# Tuning a minibinder against MsrA, swap by swap

The target was the bacterial peptide methionine sulfoxide reductase MsrA.

Target sequence: MEKATFAGGCFWCMVTPFEEQPGIEGIVSGYTGGHVDNPTYEQVKTGTSGHYEVVEITFDPAQFTYERLLELYWIQTDPTDDGGQFQDRGQQYAPAIFYHTEEQRVKAEQSRDALAASGKFKQPIVTKILPADVFYPAEDYHQDYHKKNPAHYKADRKQSGRDEFIDQTWTS

Starting minibinder sequence: ESFEARLRRDLRRLLGPEQGERIARYIAENPRILDVFASQEGRPDFARSPAFNAAFETVFSRLGLYGEAAMDLLDALAQAMQ

Predicted structure:
């Protein structure tokens, strides 16, 4: 089993793109990259803890490659926006890839370079590539929100504009 | 301190005085919703309760709360329920 860690805005929204893929063993919403130990949601929302909202994915690389996780990740985020993602503004919602190995770092950087070279985005790619640090699981009530309140989750995701952005960027 | 008073304080702190007060007033004016939230006090698994989630969804839908505001409200409720 291997771990992958992605920041792509609201961690309620960042679970569903990955959870249905074969070889994905688990996904946990949480906080990483900051300087506060054992952070709470309230501490992270200030934007001053240094922590990002992230998902930590446990996956079997024999069934699902890290490169394919990166492909899904790049689809889900606006990689030109480091002030937040979609409706959610602040550093804790900025895009980032946290690598767990040197191999992951190289692959993440290669994928970012390829995205930049593709010409798909007119603004620079600003997604950070950072070493993995201590991961803190978010509060239980933030886990699997899409299963707890599926109707609200669907409406919230639609209101955010994330799916419209993905469609406009990747299917047109 | 009553559950309602704690919730109002937490809402004002997490969502700011204007938005927090707007939400607190709506909940106070809807005693069925307030009672559902208060009934969860001391329950660490409150977010798995269908009654809680229905009341929570009603507040969001009525007041148009999405994104960070929705997460803030959930966290304010969680803190008041401790």
């Amino acid at each position: 089993m291997e771990k992958a860690t992605f920041a792509g805005g609201c961690f309620w929204c960042m679970v569903t793109p990955f959870e249905e893929q074969p070889g994905i063993e688990g996904i946990v919403s949480g906080y990483t990259g900051g300087h506060v130990d054992n952070p709470t949601y309230e501490q992270v929302k200030t934007g001053t803890s240094g922590h990002y909202e992230v998902v930590e994915i446990t996956f079997d690389p024999a069934q699902f490659t890290y490169e394919r996780l990166l492909e899904l990740y790049w689809i889900q985020t606006d990689p030109t926006d480091d002030g937040g993602q979609f409706q959610d503004r602040g550093q804790q919602y900025a895009p980032a890839i946290f690598y767990h190995t040197e191999e992951q770092r190289v692959k993440a950087e290669q994928s970012r370079d390829a995205l930049a070279a593709s010409g798909k985005f007119k603004q620079p790619i600003v997604t950070k590539i950072l070493p993995a640090d201590v991961f803190y699981p978010a509060e239980d009530y933030h886990q699997d929100y899409h299963k707890k309140n599926p109707a609200h989750y669907k409406a919230d995701r639609k209101q955010s504009g994330r799916d419209e952005f993905i469609d406009q960027t990747w299917t047109s | 301190e009553s559950f309602e008073a704690r919730l109002r304080r937490d809402l004002r702190r997490l969502l700011g005085p204007e938005q927090g007060e707007r939400i607190a007033r709506y909940i106070a004016e809807n005693p069925r919703i307030l009672d559902v939230f208060a009934s969860q006090e001391g329950r660490p698994d409150f977010a798995r309760s269908p009654a809680f989630n229905a009341a929570f969804e009603t507040v969001f839908s009525r007041l148009g709360l999405y994104g960070e505001a929705a997460m803030d409200l959930l966290d304010a409720l969680a803190q008041a329920m401790q």

Every structure and every effect on binding described here was predicted by computer, and none was measured.

## 1. Y66S

Tyr66, in a binder loop, lay against the target's helical residues His152, Ala155, Asp156 and Gln159. The first variant replaced it with serine.

By the score, it was far inferior to the starting design, which remained the current lead. No reliable bound arrangement emerged. Serine was probably too short to cover the stretch of helix that the ring had spanned.

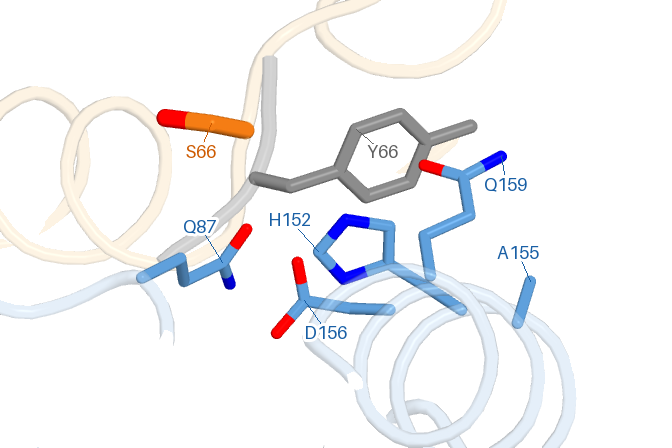
Y66S, with the old side chain in gray, the new one in orange, and target residues Gln87, His152, Ala155, Asp156 and Gln159 in blue. Each close-up shows one of several predicted models, with close polar atoms joined by dashes; the text counts only contacts that most of the models share.

## 2. E57M

Glu57, on the binder's fourth helix, only grazed the target's Asn149 and Ala151. This swap traded its charged side chain for a hydrophobic methionine.

The variant proved far inferior by the score and was dropped. It could not be placed on the target with confidence, and the faint original contacts do not explain so large a loss.

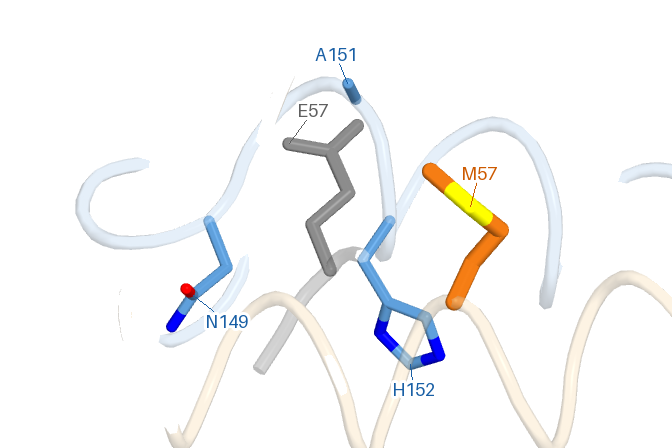
E57M beside the target's Asn149, Ala151 and His152.

## 3. A78G

On the binder's fifth helix, Ala78 rested against the target's Tyr141. Changing it to glycine removed its methyl group.

This variant was far superior by the score and became the current lead. Gly78 hardly met Tyr141, but contacts shifted elsewhere. Binder Asp75 gained a hydrogen bond to target His142, binder Ala47 reached target Lys148, and binder Leu14 traded its packing against target Lys45 for Tyr41. Glycine usually destabilizes a helix, so the gain suggests that extra room near Tyr141 let the interface settle more favorably.

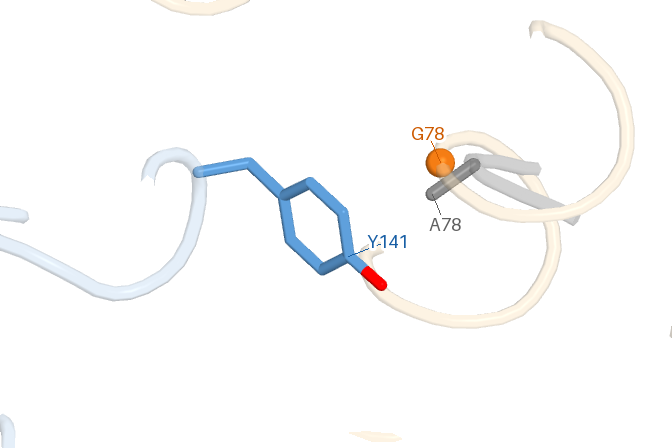
A78G next to the target's Tyr141.

## 4. A47S

Ala47, in a binder loop, now touched the target's Tyr141 and Lys148. Serine added a hydroxyl to this small side chain.

The result was far inferior to the current lead by the score, and alanine stayed. The modelled complex was too uncertain to read. The hydroxyl may have lacked a good partner, though no contacts were available to confirm that.

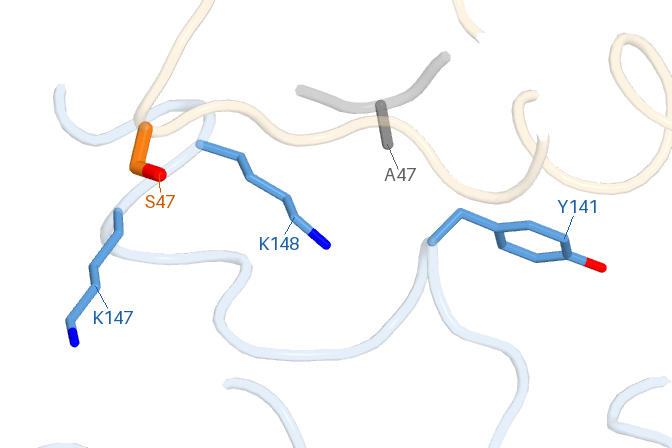
A47S laid onto the earlier design's pose, with target residues Tyr141, Lys147 and Lys148.

## 5. E68R

Glu68, at the start of the binder's fifth helix, leaned on the target's Lys45 and Tyr93 and made a backbone hydrogen bond to its Asp88. Arginine reversed the charge and lengthened the side chain.

By the score this swap was far inferior, and it was discarded. It yielded no dependable binding geometry. A long, positive side chain may have been hard to accommodate near the target's Lys45.

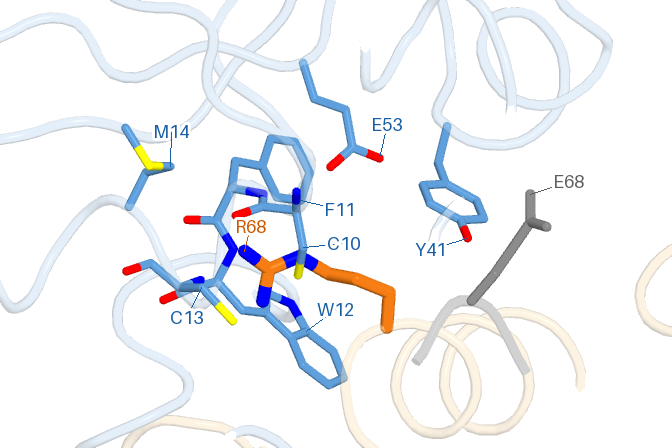
E68R overlaid on the earlier design's pose, with target residues including Cys10, Trp12, Tyr41 and Glu53.

## 6. F60H

Phe60, on the binder's fourth helix, sat against the target's His152. Histidine kept a ring there but made it smaller and more polar.

The current lead held, as the variant was far inferior by the score and had no trustworthy placement. One possibility is that a polar ring, partly shielded from water beside His152, could not satisfy its hydrogen bonding needs.

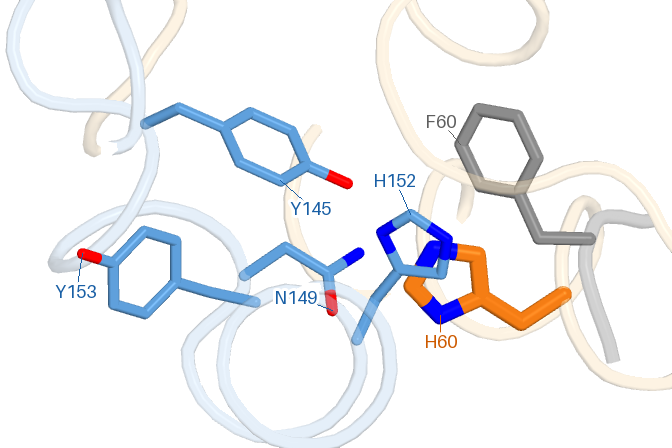
F60H laid onto the earlier design's pose, near target residues Tyr145, Asn149, His152 and Tyr153.

## 7. L65S

The binder's loop residue Leu65 made a backbone hydrogen bond to the target's His152. This variant put serine in its place.

It came out far inferior by the score and was set aside, again without a convincing bound structure. Serine has the same backbone groups, so that hydrogen bond does not explain the result. Leucine's side chain may have helped hold the loop in shape.

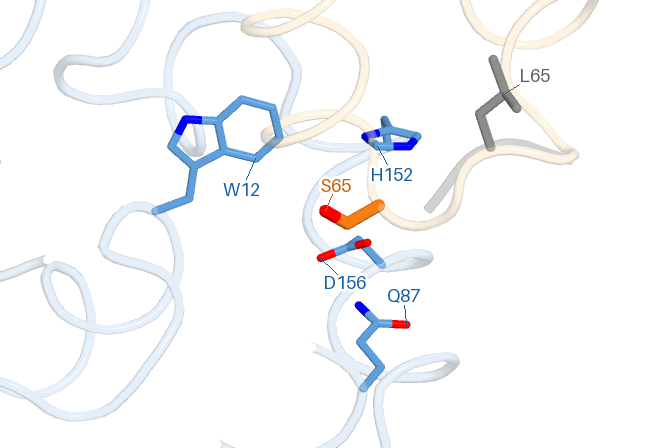
L65S superimposed on the earlier design's pose, with target residues Trp12, Gln87, His152 and Asp156.

## 8. F60A

Binder Phe60, still resting on the target's His152, was this time cut back to alanine.

The swap was superior by the score, making A78G+F60A the current lead. Ala60 still touched His152, and binder Glu57 now lay against it too. Binder Arg48 lost its contact with the similarly charged target Lys148, while binder Asn53 lost a hydrogen bond to that lysine's backbone. A small nonpolar group apparently sufficed beside His152, and reduced charge repulsion may have helped.

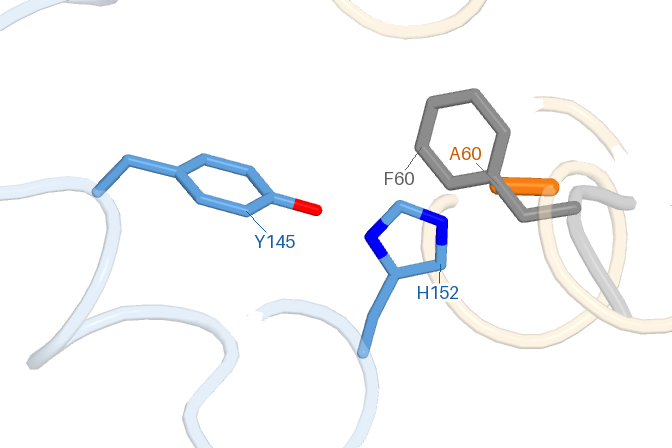
F60A with the target's Tyr145 and His152.

## 9. D75N

Asp75, on the binder's fifth helix, nestled against the target's Tyr41 and Tyr141 and hydrogen bonded to Tyr141 and His142. It also sat near the target's negative Glu42 and Glu139. Asparagine kept its shape while removing its charge.

This variant was far inferior by the score and was not kept. Asn75 retained the tyrosine contacts but lost the bond to His142, and binder Glu68 no longer packed against target Lys45. The link to histidine seems to have been worth more than relief from the nearby negative charges.

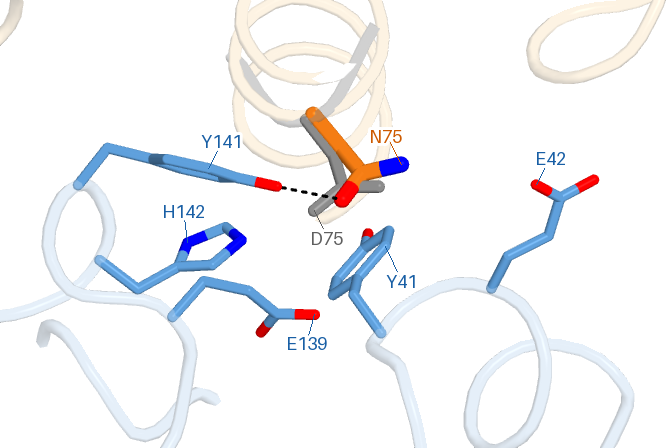
D75N among target residues Tyr41, Glu42, Glu139, Tyr141 and His142.

## 10. G78V

Gly78 in the binder only brushed the target's Tyr141. Valine introduced a branched, hydrophobic side chain.

By the score the variant was inferior, so glycine remained. Val78 did press against Tyr141, and binder Glu57 gained contacts with target Asn149 and Ala151. However, binder Phe46 came away from Tyr141, and target Glu42 lost both its salt bridge with binder Arg13 and its packing with binder Leu14. Together with A78G, this suggests that bulk here disturbed more useful interactions elsewhere.

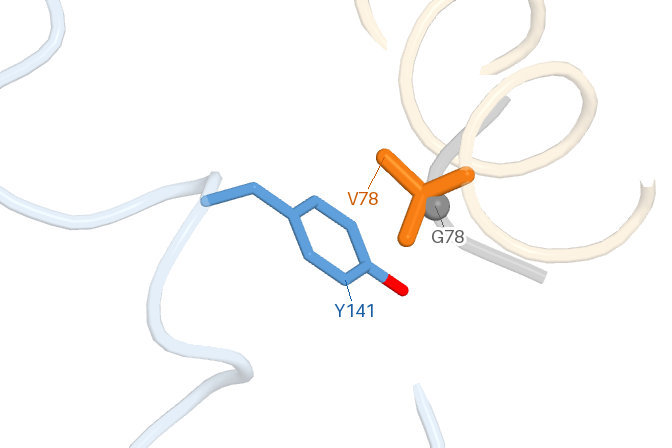
G78V beside the target's Tyr141.

## 11. R48N

In the current lead, the binder's loop residue Arg48 made only glancing contact with the target's Asp140. It was swapped for asparagine.

The two designs were about level by the score, and the current lead was retained. Asn48 merely skimmed target Lys148, so the position probably contributed little at this stage.

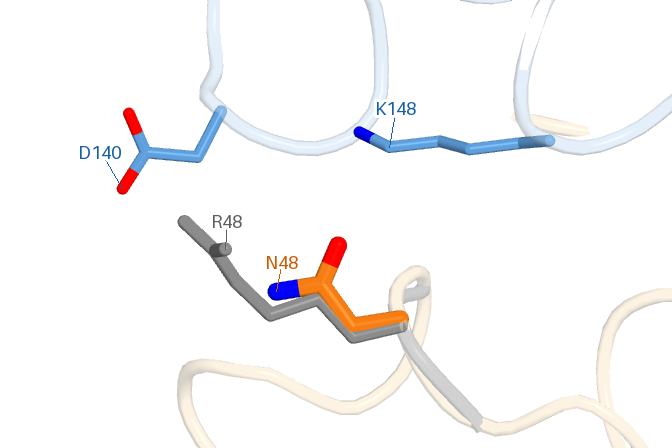
R48N with target residues Asp140 and Lys148.

## 12. Y66F

Binder Tyr66 still spanned the target's His152, Ala155, Asp156 and Gln159. Phenylalanine removed just its hydroxyl.

The score was essentially unchanged, and tyrosine stayed. Phe66 covered the same target residues. Set beside Y66S, this implies that the ring did the work and the hydroxyl was dispensable.

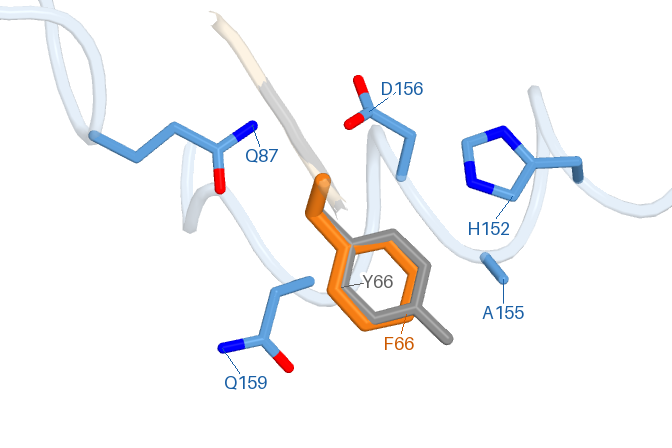
Y66F alongside target residues Gln87, His152, Ala155, Asp156 and Gln159.

## 13. E68V

Binder Glu68 now formed a salt bridge with the target's Lys45, along with its packing on Lys45 and Tyr93 and its backbone bond to Asp88. Valine made the side chain short and uncharged.

The variant was comparable by the score and was not carried forward. Val68 gave up Lys45 but kept the backbone bond and lay against target Asp88 and Tyr93. A negative charge thus appeared optional, and arginine's earlier trouble more likely came from its length or positive charge.

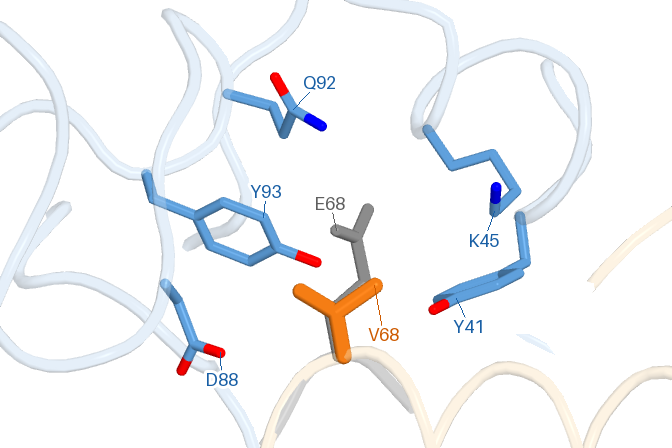
E68V with the target's Tyr41, Lys45, Asp88, Gln92 and Tyr93.

## 14. Y66K

This swap replaced binder Tyr66, lying along the target helix from His152 to Gln159, with a flexible, positively charged lysine.

Lysine was inferior by the score, leaving the current lead in place. Lys66 touched only target Gln159, having lost His152, Ala155 and Asp156. A slender chain was apparently a poor substitute for a broad aromatic face.

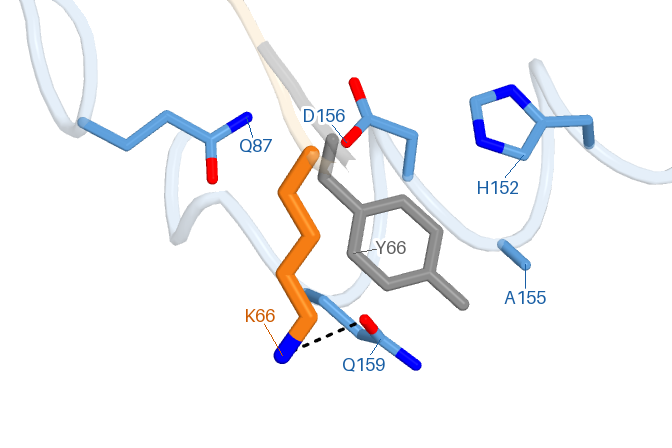
Y66K near target residues Gln87, His152, Ala155, Asp156 and Gln159.

## 15. A47D

Binder Ala47 was by now packed against only the target's Tyr141. Aspartate brought a negative charge into its loop.

Neither design was clearly superior by the score, so alanine was kept. Asp47 preserved the Tyr141 contact and added packing and a salt bridge with target Lys148. That pairing may have offset the cost of placing a polar group here, as serine could not. Serine was tried before F60A, however, so the comparison is imperfect.

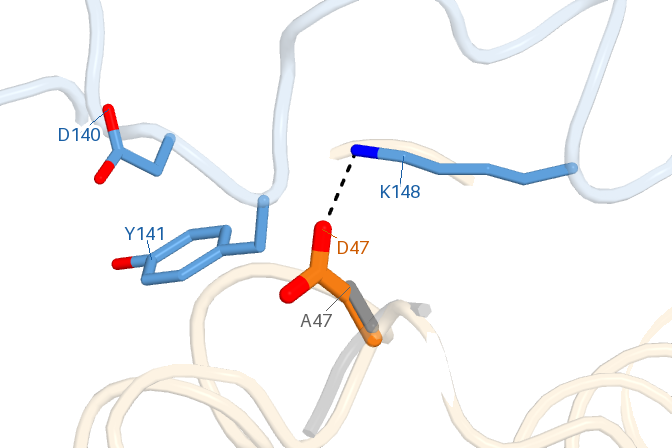
A47D with the target's Asp140, Tyr141 and Lys148.

## 16. E57H

Binder Glu57 had rested against the target's His152 since F60A. This variant changed it to histidine.

It roughly tied with the current lead by the score and was not adopted. His57 contacted target Ala151 and His152, while binder Asn53 gained hydrogen bonds with target Lys148 and Asn149. The added contacts brought no clear predicted benefit. This position may prefer polar side chains, although methionine was tested in an earlier design.

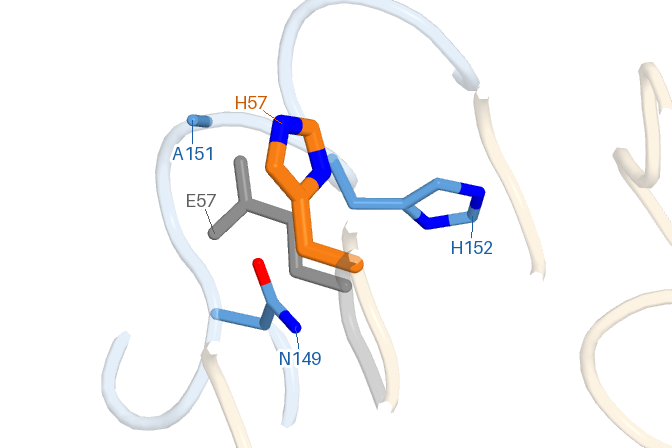
E57H next to target residues Asn149, Ala151 and His152.

## What MsrA wants from a binder

The best design overall was A78G+F60A. It was far superior to the start by the score, and its interface was predicted with confidence.

Final sequence: ESFEARLRRDLRRLLGPEQGERIARYIAENPRILDVFASQEGRPDFARSPAFNAAFETVASRLGLYGEAAMDLLDALGQAMQ

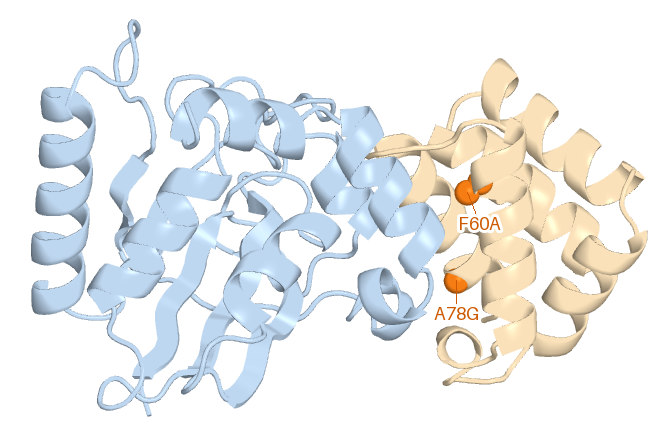
The whole final complex, with the target in pale blue, the binder in pale orange, and the side chains changed by A78G+F60A as orange spheres.

In the model, the binder's fifth helix carried much of the interface. Its Ala70, Met71 and Leu74 gathered around target Trp12, with Met71 also reaching the target's Cys10, Phe11, Tyr41 and Tyr93. Binder Asp72 formed a salt bridge with target Lys45, as did binder Arg13 with target Glu42. These binder positions were never varied, so their importance is inferred from contacts alone.

Among the binder positions tested, the predictions favor an aromatic ring at 66 to cover the target helix, aspartate at 75 to bond with target His142, and leucine over serine at 65. They also favor small residues in places: glycine at 78 beside target Tyr141, and alanine at 60 beside target His152. Binder Asp47, Asn48, His57 and Val68 were each tolerated without a clear gain.

The predictions argue against giving the binder serine or lysine at 66, asparagine at 75, or added bulk at 78. They also disfavor Ser47, Met57, His60 and Arg68, at least in the designs where these were tried.